# Minibinder variants against a response regulator receiver protein

The target was a response regulator receiver protein from Chloroflexales.

Target sequence: MHILIIDDEPDLCWALERMLKADGVTVTAVGLGAAALDLVRQYDFALAFIDAILPDSHGMQVAQQIHALSPHTRLVMMSGYYYEEDRTLSQVPLVGFLAKPFLRADVQAMLQHAFADEAQQQEAWVWPTSC

Starting binder sequence: MTVREFAQATDDKLEAKYGDRVIAVDYDDLDDTTYSVRVVITDDVDPADVLADIREVADIPAKVEVRHFPGPGGRLEYKAIVLEIARSEFAPEN

Backbone model:
């Protein structure tokens, strides 16, 4: 399983990568929307965490472009702001939002939510607890 | 003690004291002679208190850097405390 992190803050990427550390999970982090799109063209990501504000673009625009390139990639926005009206104007299905500062438990709950449908009917892969 | 054991003991101690405000504690290879041990905490935690708590785990010489993130335009949300520690301070891994 591959997870993409799109955030220009290296220490946040490092911390989130550590929270996501599990058997069978590969995490790739990039700091620019353009770099993220290049990776999505080359690799299949199950999940992407996208910062709302990036140096080269708006995170929601990156999310729209990722959805167009890879409709099966689950999308989580990371933001200091949450806008319900912006969500209704978006054409992109999001798993949800992680409000900064998010905690380890918030990330775990988001992962369980993102993969819940795979767990319900077919004994699909369930997110393991991180060590 | 190994560096892995130090990082785990630090994580356990800091989580017991600060709870959810400790985001991540781990180590990395910095170079052939040095480990990097990194602690990420929420902005409302005083890094001086955290450094004192780390020293209680083991009193080891370290080069320390404290970073604040994210950057301008948003509220300060996290701090990173980075300790650079010579590999010779730790037992070899098994």
């Amino acid at each position: 399983m591959h997870i993409l992190i799109i955030d220009d803050e290296p220490d946040l990427c490092w911390a989130l990568e550590r929270m996501l550390k599990a058997d069978g999970v590969t995490v790739t982090a990039v700091g620019l929307g353009a770099a993220a799109l290049d990776l999505v063209r080359q690799y299949d990501f199950a999940l992407a965490f996208i910062d709302a504000i990036l140096p080269d673009s708006h995170g929601m625009q990156v999310a729209q472009q990722i959805h167009a390139l890879s409709p099966h990639t689950r999308l989580v926005m990371m933001s200091g702001y949450y806008y319900e009206e912006d969500r209704t104007l978006s054409q992109v299905p999001l798993v949800g939002f992680l409000a900064k500062p998010f905690l380890r438990a918030d990330v775990q709950a988001m992962l369980q939510h993102a993969f819940a449908d795979e767990a319900q009917q077919q004994e699909a892969w369930v997110w393991p607890t991180s060590c | 003690m190994t560096v892995r054991e130090f990082a785990q003991a630090t994580d356990d101690k800091l989580e017991a004291k600060y709870g959810d405000r400790v985001i991540a504690v781990d180590y990395d290879d910095l170079d052939d002679t040095t480990y990097s041990v990194r602690v990420v905490i929420t902005d409302d935690v005083d890094p001086a208190d955290v450094l004192a708590d780390i020293r209680e785990v083991a009193d080891i010489p370290a080069k320390v850097e404290v970073r604040h993130f994210p950057g301008p335009g948003g509220r300060l949300e996290y701090k990173a405390i980075v300790l650079e520690i010579a590999r010779s301070e730790f037992a070899p891994e098994n």

Every structure and binding outcome here was predicted by computation, and none was measured.

## R38I

The starting binder was altered by R38I, and its predicted grip on the target loosened greatly. On the binder's second strand, Arg38 had formed a salt bridge with target Asp11 and rested against target Trp14. The candidate could not be placed on the target reliably. Short, branched isoleucine probably lacked both the reach and the charge to stand in for arginine.

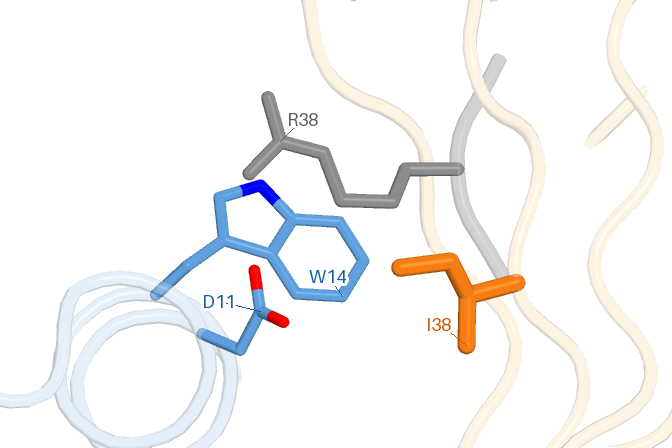
R38I beside target Asp11 and Trp14, with the old side chain in gray, the new one in orange and target residues in blue. The close-ups each come from a single predicted structure, whose polar contacts are dashed; the text counts only contacts that most of the models share.

## A24F/R67S/E77V

Edited by A24F/R67S/E77V, the starting binder was predicted to bind far less strongly. Its first-strand Ala24 had nestled against target Trp14 and Ala15, its third-strand Arg67 had paired with target Asp11, and its loop residue Glu77 had touched target Lys100. No dependable complex emerged. Crowding by phenylalanine and loss of the salt bridge were both plausible causes, but could not be separated.

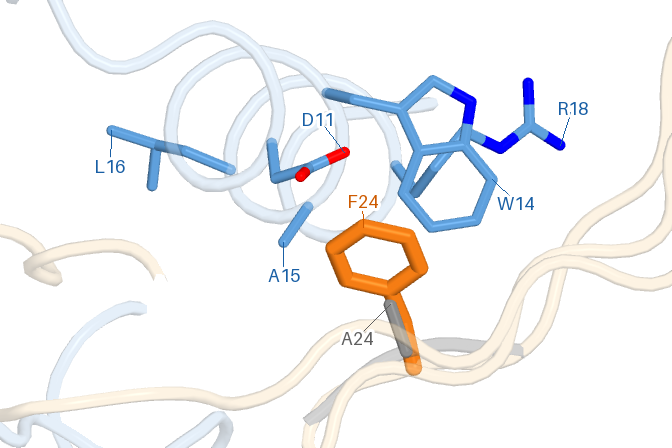
A24F laid onto the earlier design's pose, with target Asp11, Trp14, Ala15 and Arg18.

## D20G/R38L/F69R

The swaps D20G/R38L/F69R made the predicted hold much looser than that of the start. Binder Asp20, in a loop, had leaned on target Leu103, while third-strand Phe69 had covered target Glu9, Asp11 and Leu12. Both were replaced along with the salt-bridging Arg38, and the modelled placement was too uncertain to show which change mattered.

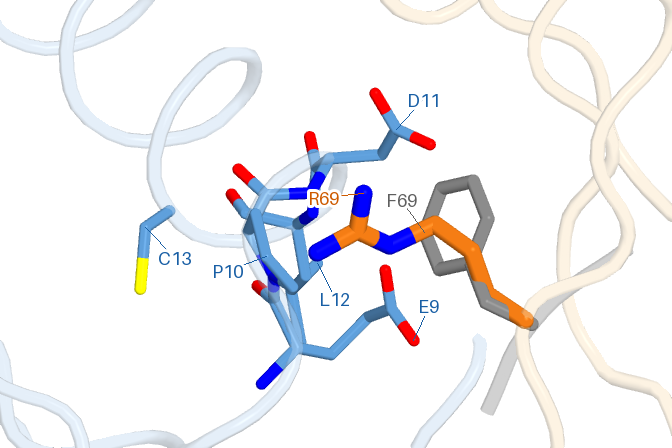
F69R laid onto the earlier design's pose, with target Glu9, Asp11 and Leu12.

## D20Y/D26S/R38M

Altering the start by D20Y/D26S/R38M sharply loosened its predicted grip. Binder Asp26, on the first strand, had lain against target Trp14 and Arg18 and formed salt bridges with target Arg18 and Lys21. This candidate neutralized both Asp26 and Arg38 and put a bulky ring at the position facing target Leu103. It had no trustworthy placement, possibly because so much charge pairing was removed at once.

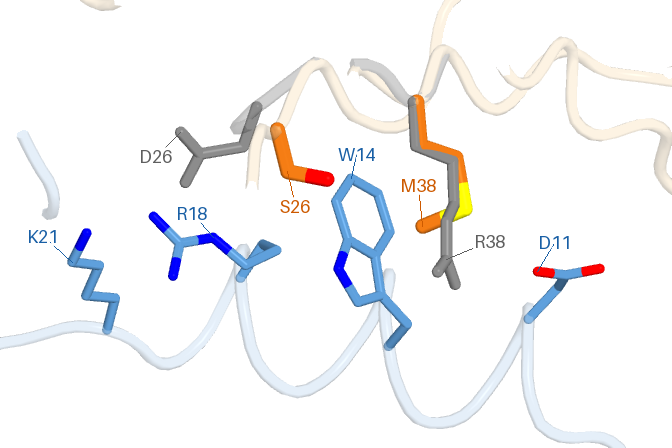
D26S and R38M laid onto the earlier design's pose, with target Asp11, Trp14, Arg18 and Lys21.

## D26E/E77W/A80K

With D26E/E77W/A80K, the binder was expected to bind much less strongly, so the start remained the best design so far. Each swap enlarged a binder side chain: Asp26 beside target Trp14, Arg18 and Lys21, Glu77 beside target Lys100, and fourth-strand Ala80 against target Asp11. The extra bulk may not have fitted, though there was no reliable complex in which to check.

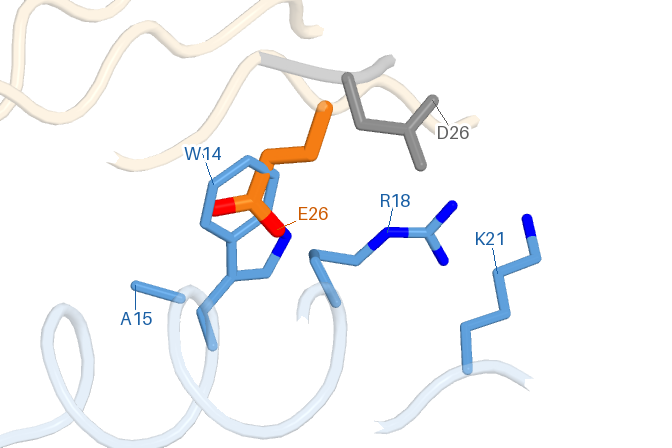
D26E laid onto the earlier design's pose, with target Trp14, Arg18 and Lys21.

## I23L

The swap I23L made the predicted hold much tighter, and this candidate became the best design so far. On the binder's first strand, Ile23 had touched target Met19 and Leu103. Leucine lay against target Ala15 and Met19, and its backbone hydrogen-bonded to target Arg104. Elsewhere, binder Asp20 gained a backbone-to-backbone hydrogen bond with Arg104 and a contact with target Ala105, and binder Pro72 met target Tyr81. Leucine branches farther from the backbone than isoleucine, which may have let this stretch settle closer while staying hydrophobic.

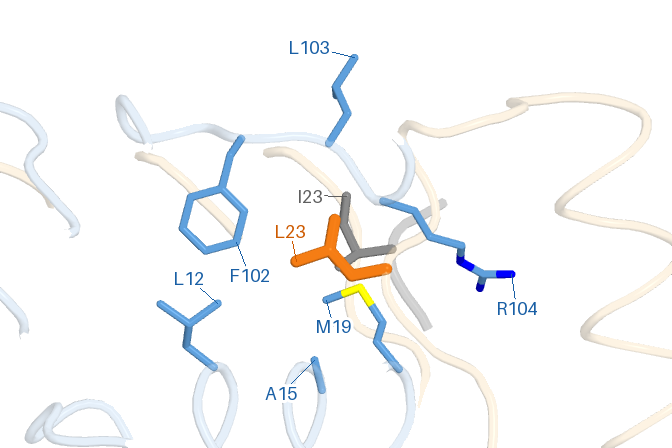
I23L among target Ala15, Met19, Leu103 and Arg104.

## R38M

The I23L design was altered by R38M, and its predicted grip loosened greatly. Methionine is long and flexible enough to lie along target Trp14, but cannot replace the salt bridge from binder Arg38 to target Asp11. The candidate found no convincing position on the target, suggesting that length without charge was insufficient.

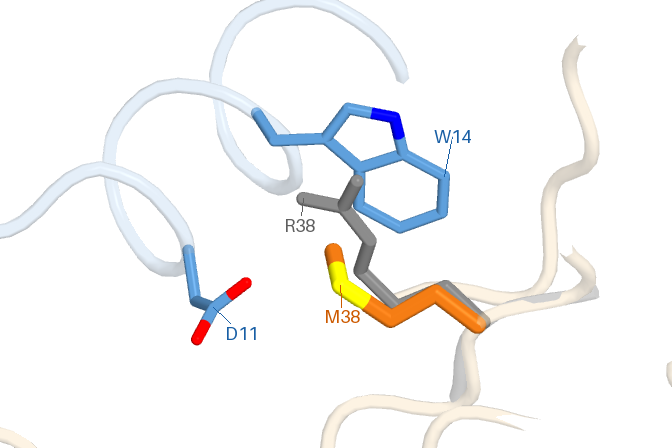
R38M laid onto the earlier design's pose, with target Asp11 and Trp14.

## D20A/F69K/E77G

Edited by D20A/F69K/E77G, the I23L design was predicted to bind more strongly, and all three swaps were carried forward. Binder Asp20 had engaged target Leu103, Arg104 and Ala105, whereas alanine only grazed Leu103. Lys69 kept the contact with target Glu9 but left Asp11 and Leu12, and Gly77 gave up target Lys100 and just brushed Pro101. Binder Val22 and Tyr78 lost hydrogen bonds to target Arg104 and Phe102 respectively, and Leu23 left target Ala15.

These thinner contacts did not explain the gain. Removing two acids and adding a lysine may have suited the acidic patch around target Glu9 and Asp11.

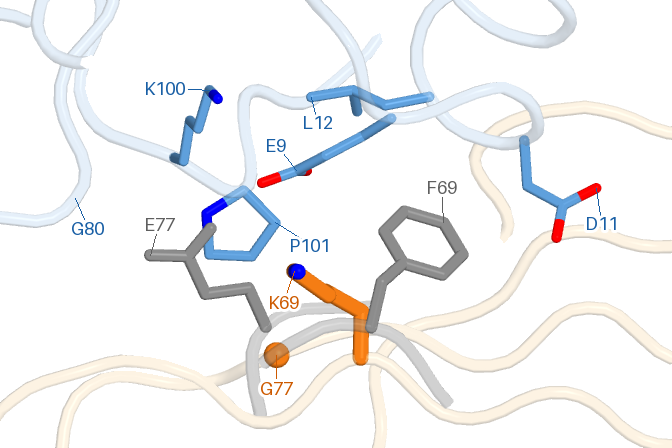
F69K and E77G with target Glu9, Asp11, Leu12, Lys100 and Pro101.

## E15M/D32P/L76K

Adding E15M/D32P/L76K tightened the predicted hold, giving a new best design so far. In the binder's first helix, Glu15 had formed a salt bridge with target Arg104, and methionine lay against that residue instead. In the binder's loops, position 32 had no steady target contact before or after, while Lys76 only skimmed target Lys100 and Pro101, where leucine had rested on Pro101. The backbone of binder Val22 regained its hydrogen bond to Arg104, and binder Tyr78 reached target Asp11. Better seating or a loop stiffened by proline might have helped, but no swap was tested alone.

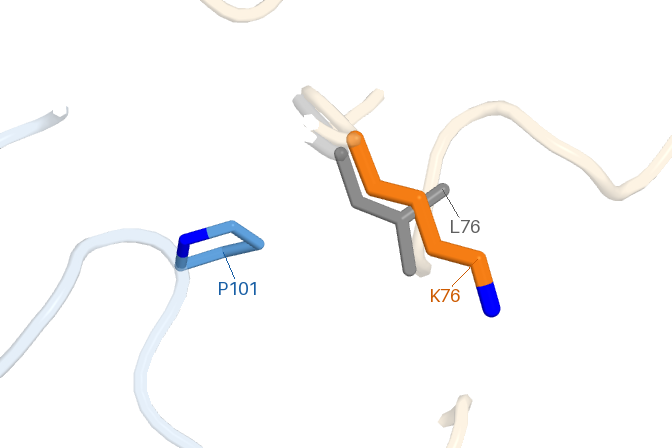
L76K beside target Pro101.

## R38L

Altering the best design so far by R38L loosened its predicted grip. Leucine kept the contact with target Trp14 but lost the salt bridge to target Asp11, and binder Arg75 lost its hydrogen bond to the backbone of target Gly80. As with isoleucine and methionine, a hydrophobic side chain seemed unable to make up for the missing charge.

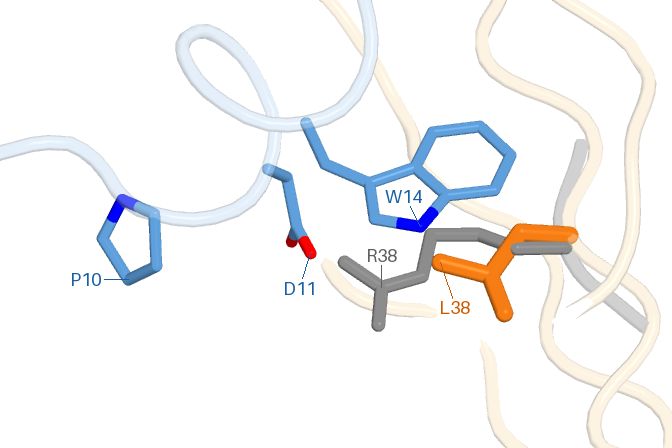
R38L with target Pro10, Asp11 and Trp14.

## L23R

With L23R, the binder was expected to bind far less strongly. In the best design so far, Leu23 sat against target Leu103, with its backbone bonded to target Arg104. Arginine kept both contacts, touched target Phe102, and added hydrogen bonds to the backbone of target Pro101 and Phe102, while binder Arg75 lost its bond to target Gly80. Partly burying a charge among hydrophobic residues probably cost more than the new bonds returned.

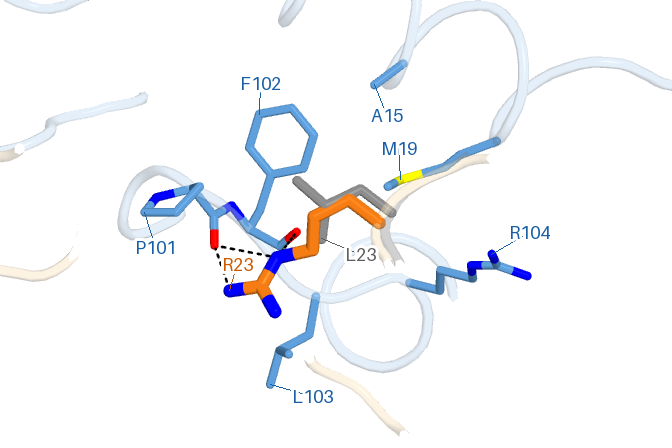
L23R with target Met19, Pro101, Phe102, Leu103 and Arg104.

## A20E/R38M/P72V

The swaps A20E/R38M/P72V left the predicted hold looser than that of the best design so far. Binder Glu20 met target Leu103 more fully than alanine had, but Met38 touched target Trp14 without bridging to Asp11. In a binder loop, Val72 kept proline's contact with target Gly80 and lost Tyr81. Binder Arg75 traded its Gly80 hydrogen bond for a contact with target Ala99, and binder Tyr78 left target Asp11. The result fitted the other Arg38 replacements, although the accompanying swaps may have contributed.

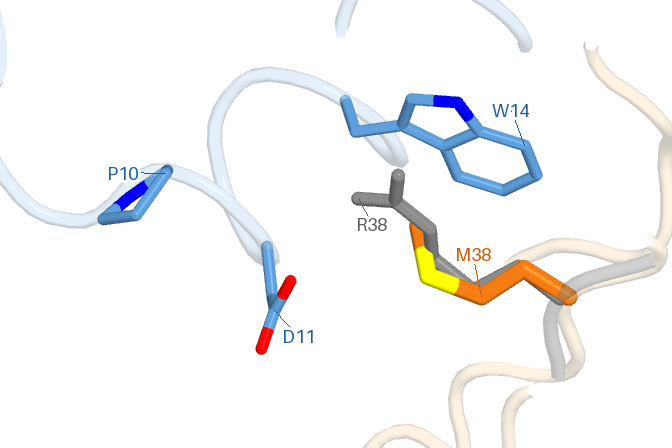
R38M with target Pro10, Asp11 and Trp14.

## D28N

The best design so far was altered by D28N, and its predicted grip loosened sharply. On the binder's first strand, Asp28 had touched and hydrogen-bonded to target Trp14 and formed a salt bridge with target Arg18. Asparagine, similar in size but neutral, held no steady contact, so the charge probably anchored this side chain. A new contact between binder Lys76 and target Pro101 did not compensate.

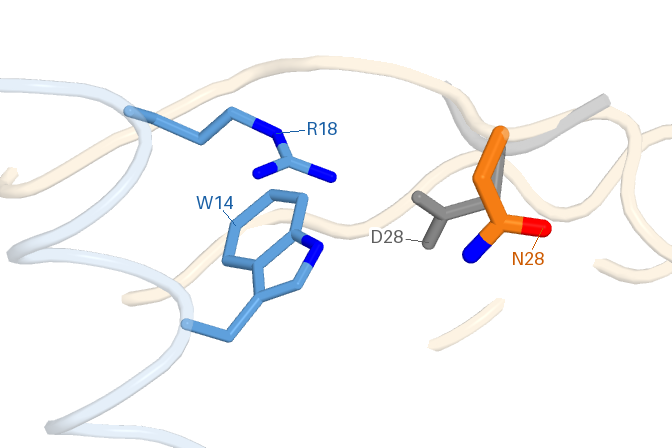
D28N beside target Trp14 and Arg18.

## K69R

Edited by K69R, the binder was predicted to bind about as strongly as before, and Lys69 was retained. Arginine kept the contact with target Glu9 and added a salt bridge to it. Such pairs often yield little when water competes for the charges, which may be why the two basic residues fared alike.

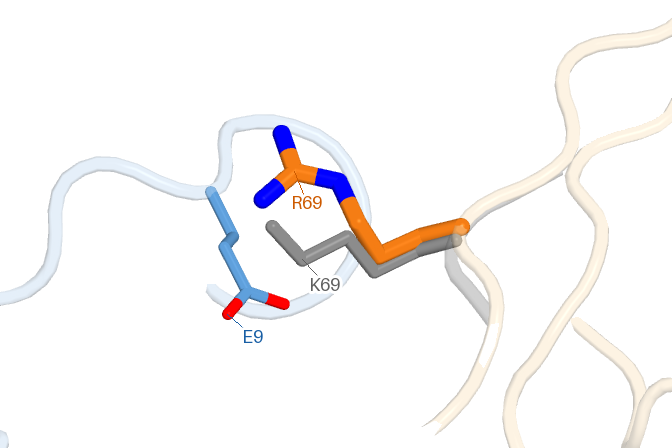
K69R beside target Glu9.

## D11I/L23I/R38F

The swaps D11I/L23I/R38F made the predicted hold much looser than that of the best design so far. The binder's own Asp11, in its first helix, had paired with target Arg104, just as binder Arg38 had with target Asp11. This candidate removed both binder charges and restored isoleucine beside target Leu103. It could not be positioned with confidence, and any of the three swaps could have contributed.

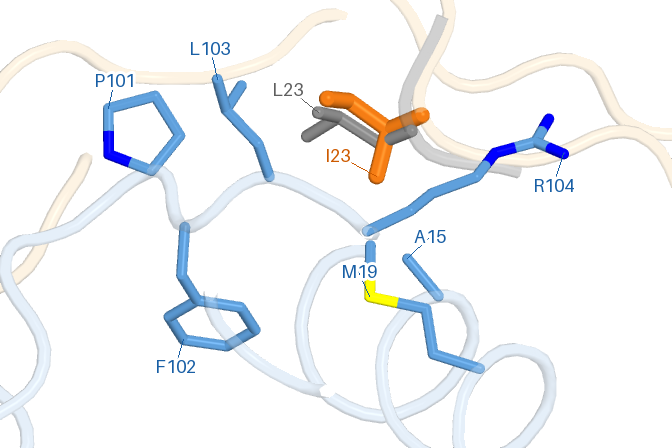
L23I laid onto the earlier design's pose, with target Met19, Leu103 and Arg104.

## R67N

Altering the best design so far by R67N loosened its predicted grip. Binder Arg67 had joined Arg38 in pairing with target Asp11, which the shorter, neutral asparagine hardly reached. Although binder Lys76 gained contact with target Pro101, the result suggested that this aspartate was better served by both arginines.

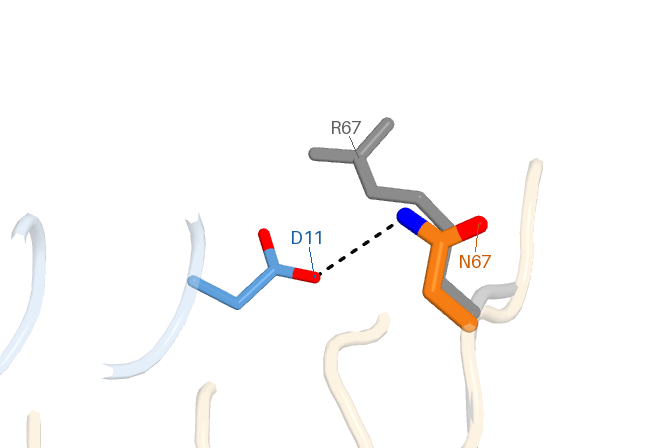
R67N beside target Asp11.

## Y78M

With Y78M, the binder was expected to bind less strongly than the best design so far. On the binder's fourth strand, Tyr78 had lain against target Asp11 and Leu12 and hydrogen-bonded to target Glu9. Methionine preserved the packing but not the bond, while binder Lys76 settled against target Pro101. Tyrosine's hydroxyl, and perhaps its rigid ring, probably made the difference.

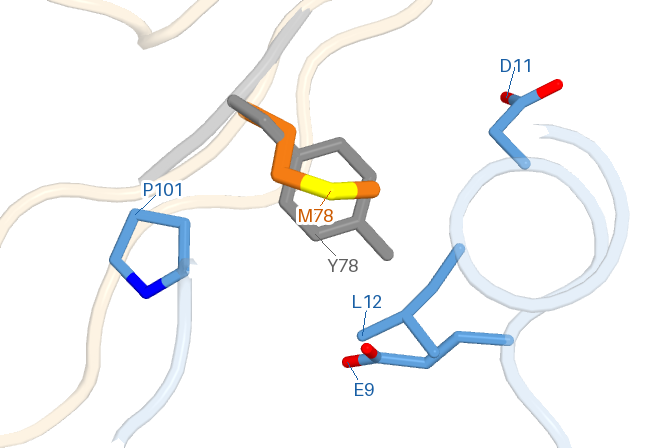
Y78M with target Glu9, Asp11, Leu12 and Pro101.

## E15M/D20A/I23L/D32P/F69K/L76K/E77G

The best design overall carried I23L, D20A/F69K/E77G and E15M/D32P/L76K. It was predicted to bind far more strongly than the start, and its interface was modelled with confidence.

Final binder sequence: MTVREFAQATDDKLMAKYGARVLAVDYDDLDPTTYSVRVVITDDVDPADVLADIREVADIPAKVEVRHKPGPGGRKGYKAIVLEIARSEFAPEN

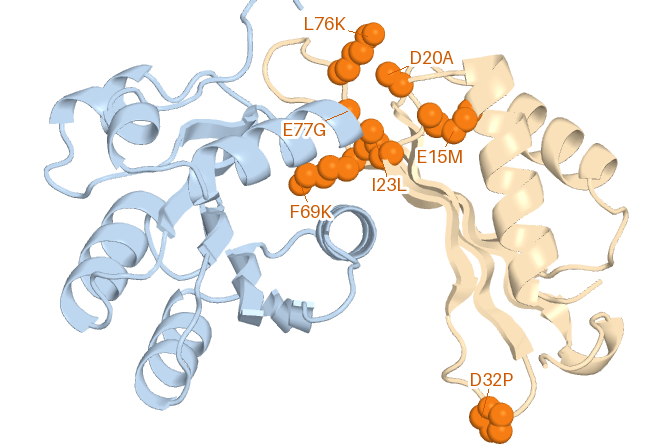
The final complex, with the target in pale blue, the binder in pale orange and side chains that differ from the start as orange spheres.

## What the predictions favored

The predictions favored binder strands whose charges complemented the target's helical face. Binder Arg38 and Arg67 paired with target Asp11, while binder Asp26 and Asp28 met target Trp14 and Arg18, with Asp26 also reaching Lys21. Small nonpolar residues, binder Ala24, Val40 and Ala80, filled out this surface, though none was varied alone. Near target Glu9, tyrosine was preferred to methionine at binder position 78, and lysine and arginine served about equally at 69.

At binder position 23, leucine fared far better than isoleucine or arginine. It offered a hydrophobic side chain to target Leu103, while the backbone at 22 and 23, together with binder Asp11 and Met15, engaged target Arg104.

The predictions argued against hydrophobic replacements for binder Arg38, neutral amides at 28 or 67, and a positive charge at 23. Added hydrogen bonds or salt bridges did not by themselves strengthen predicted binding; the fit of each side chain to its surroundings appeared to matter more.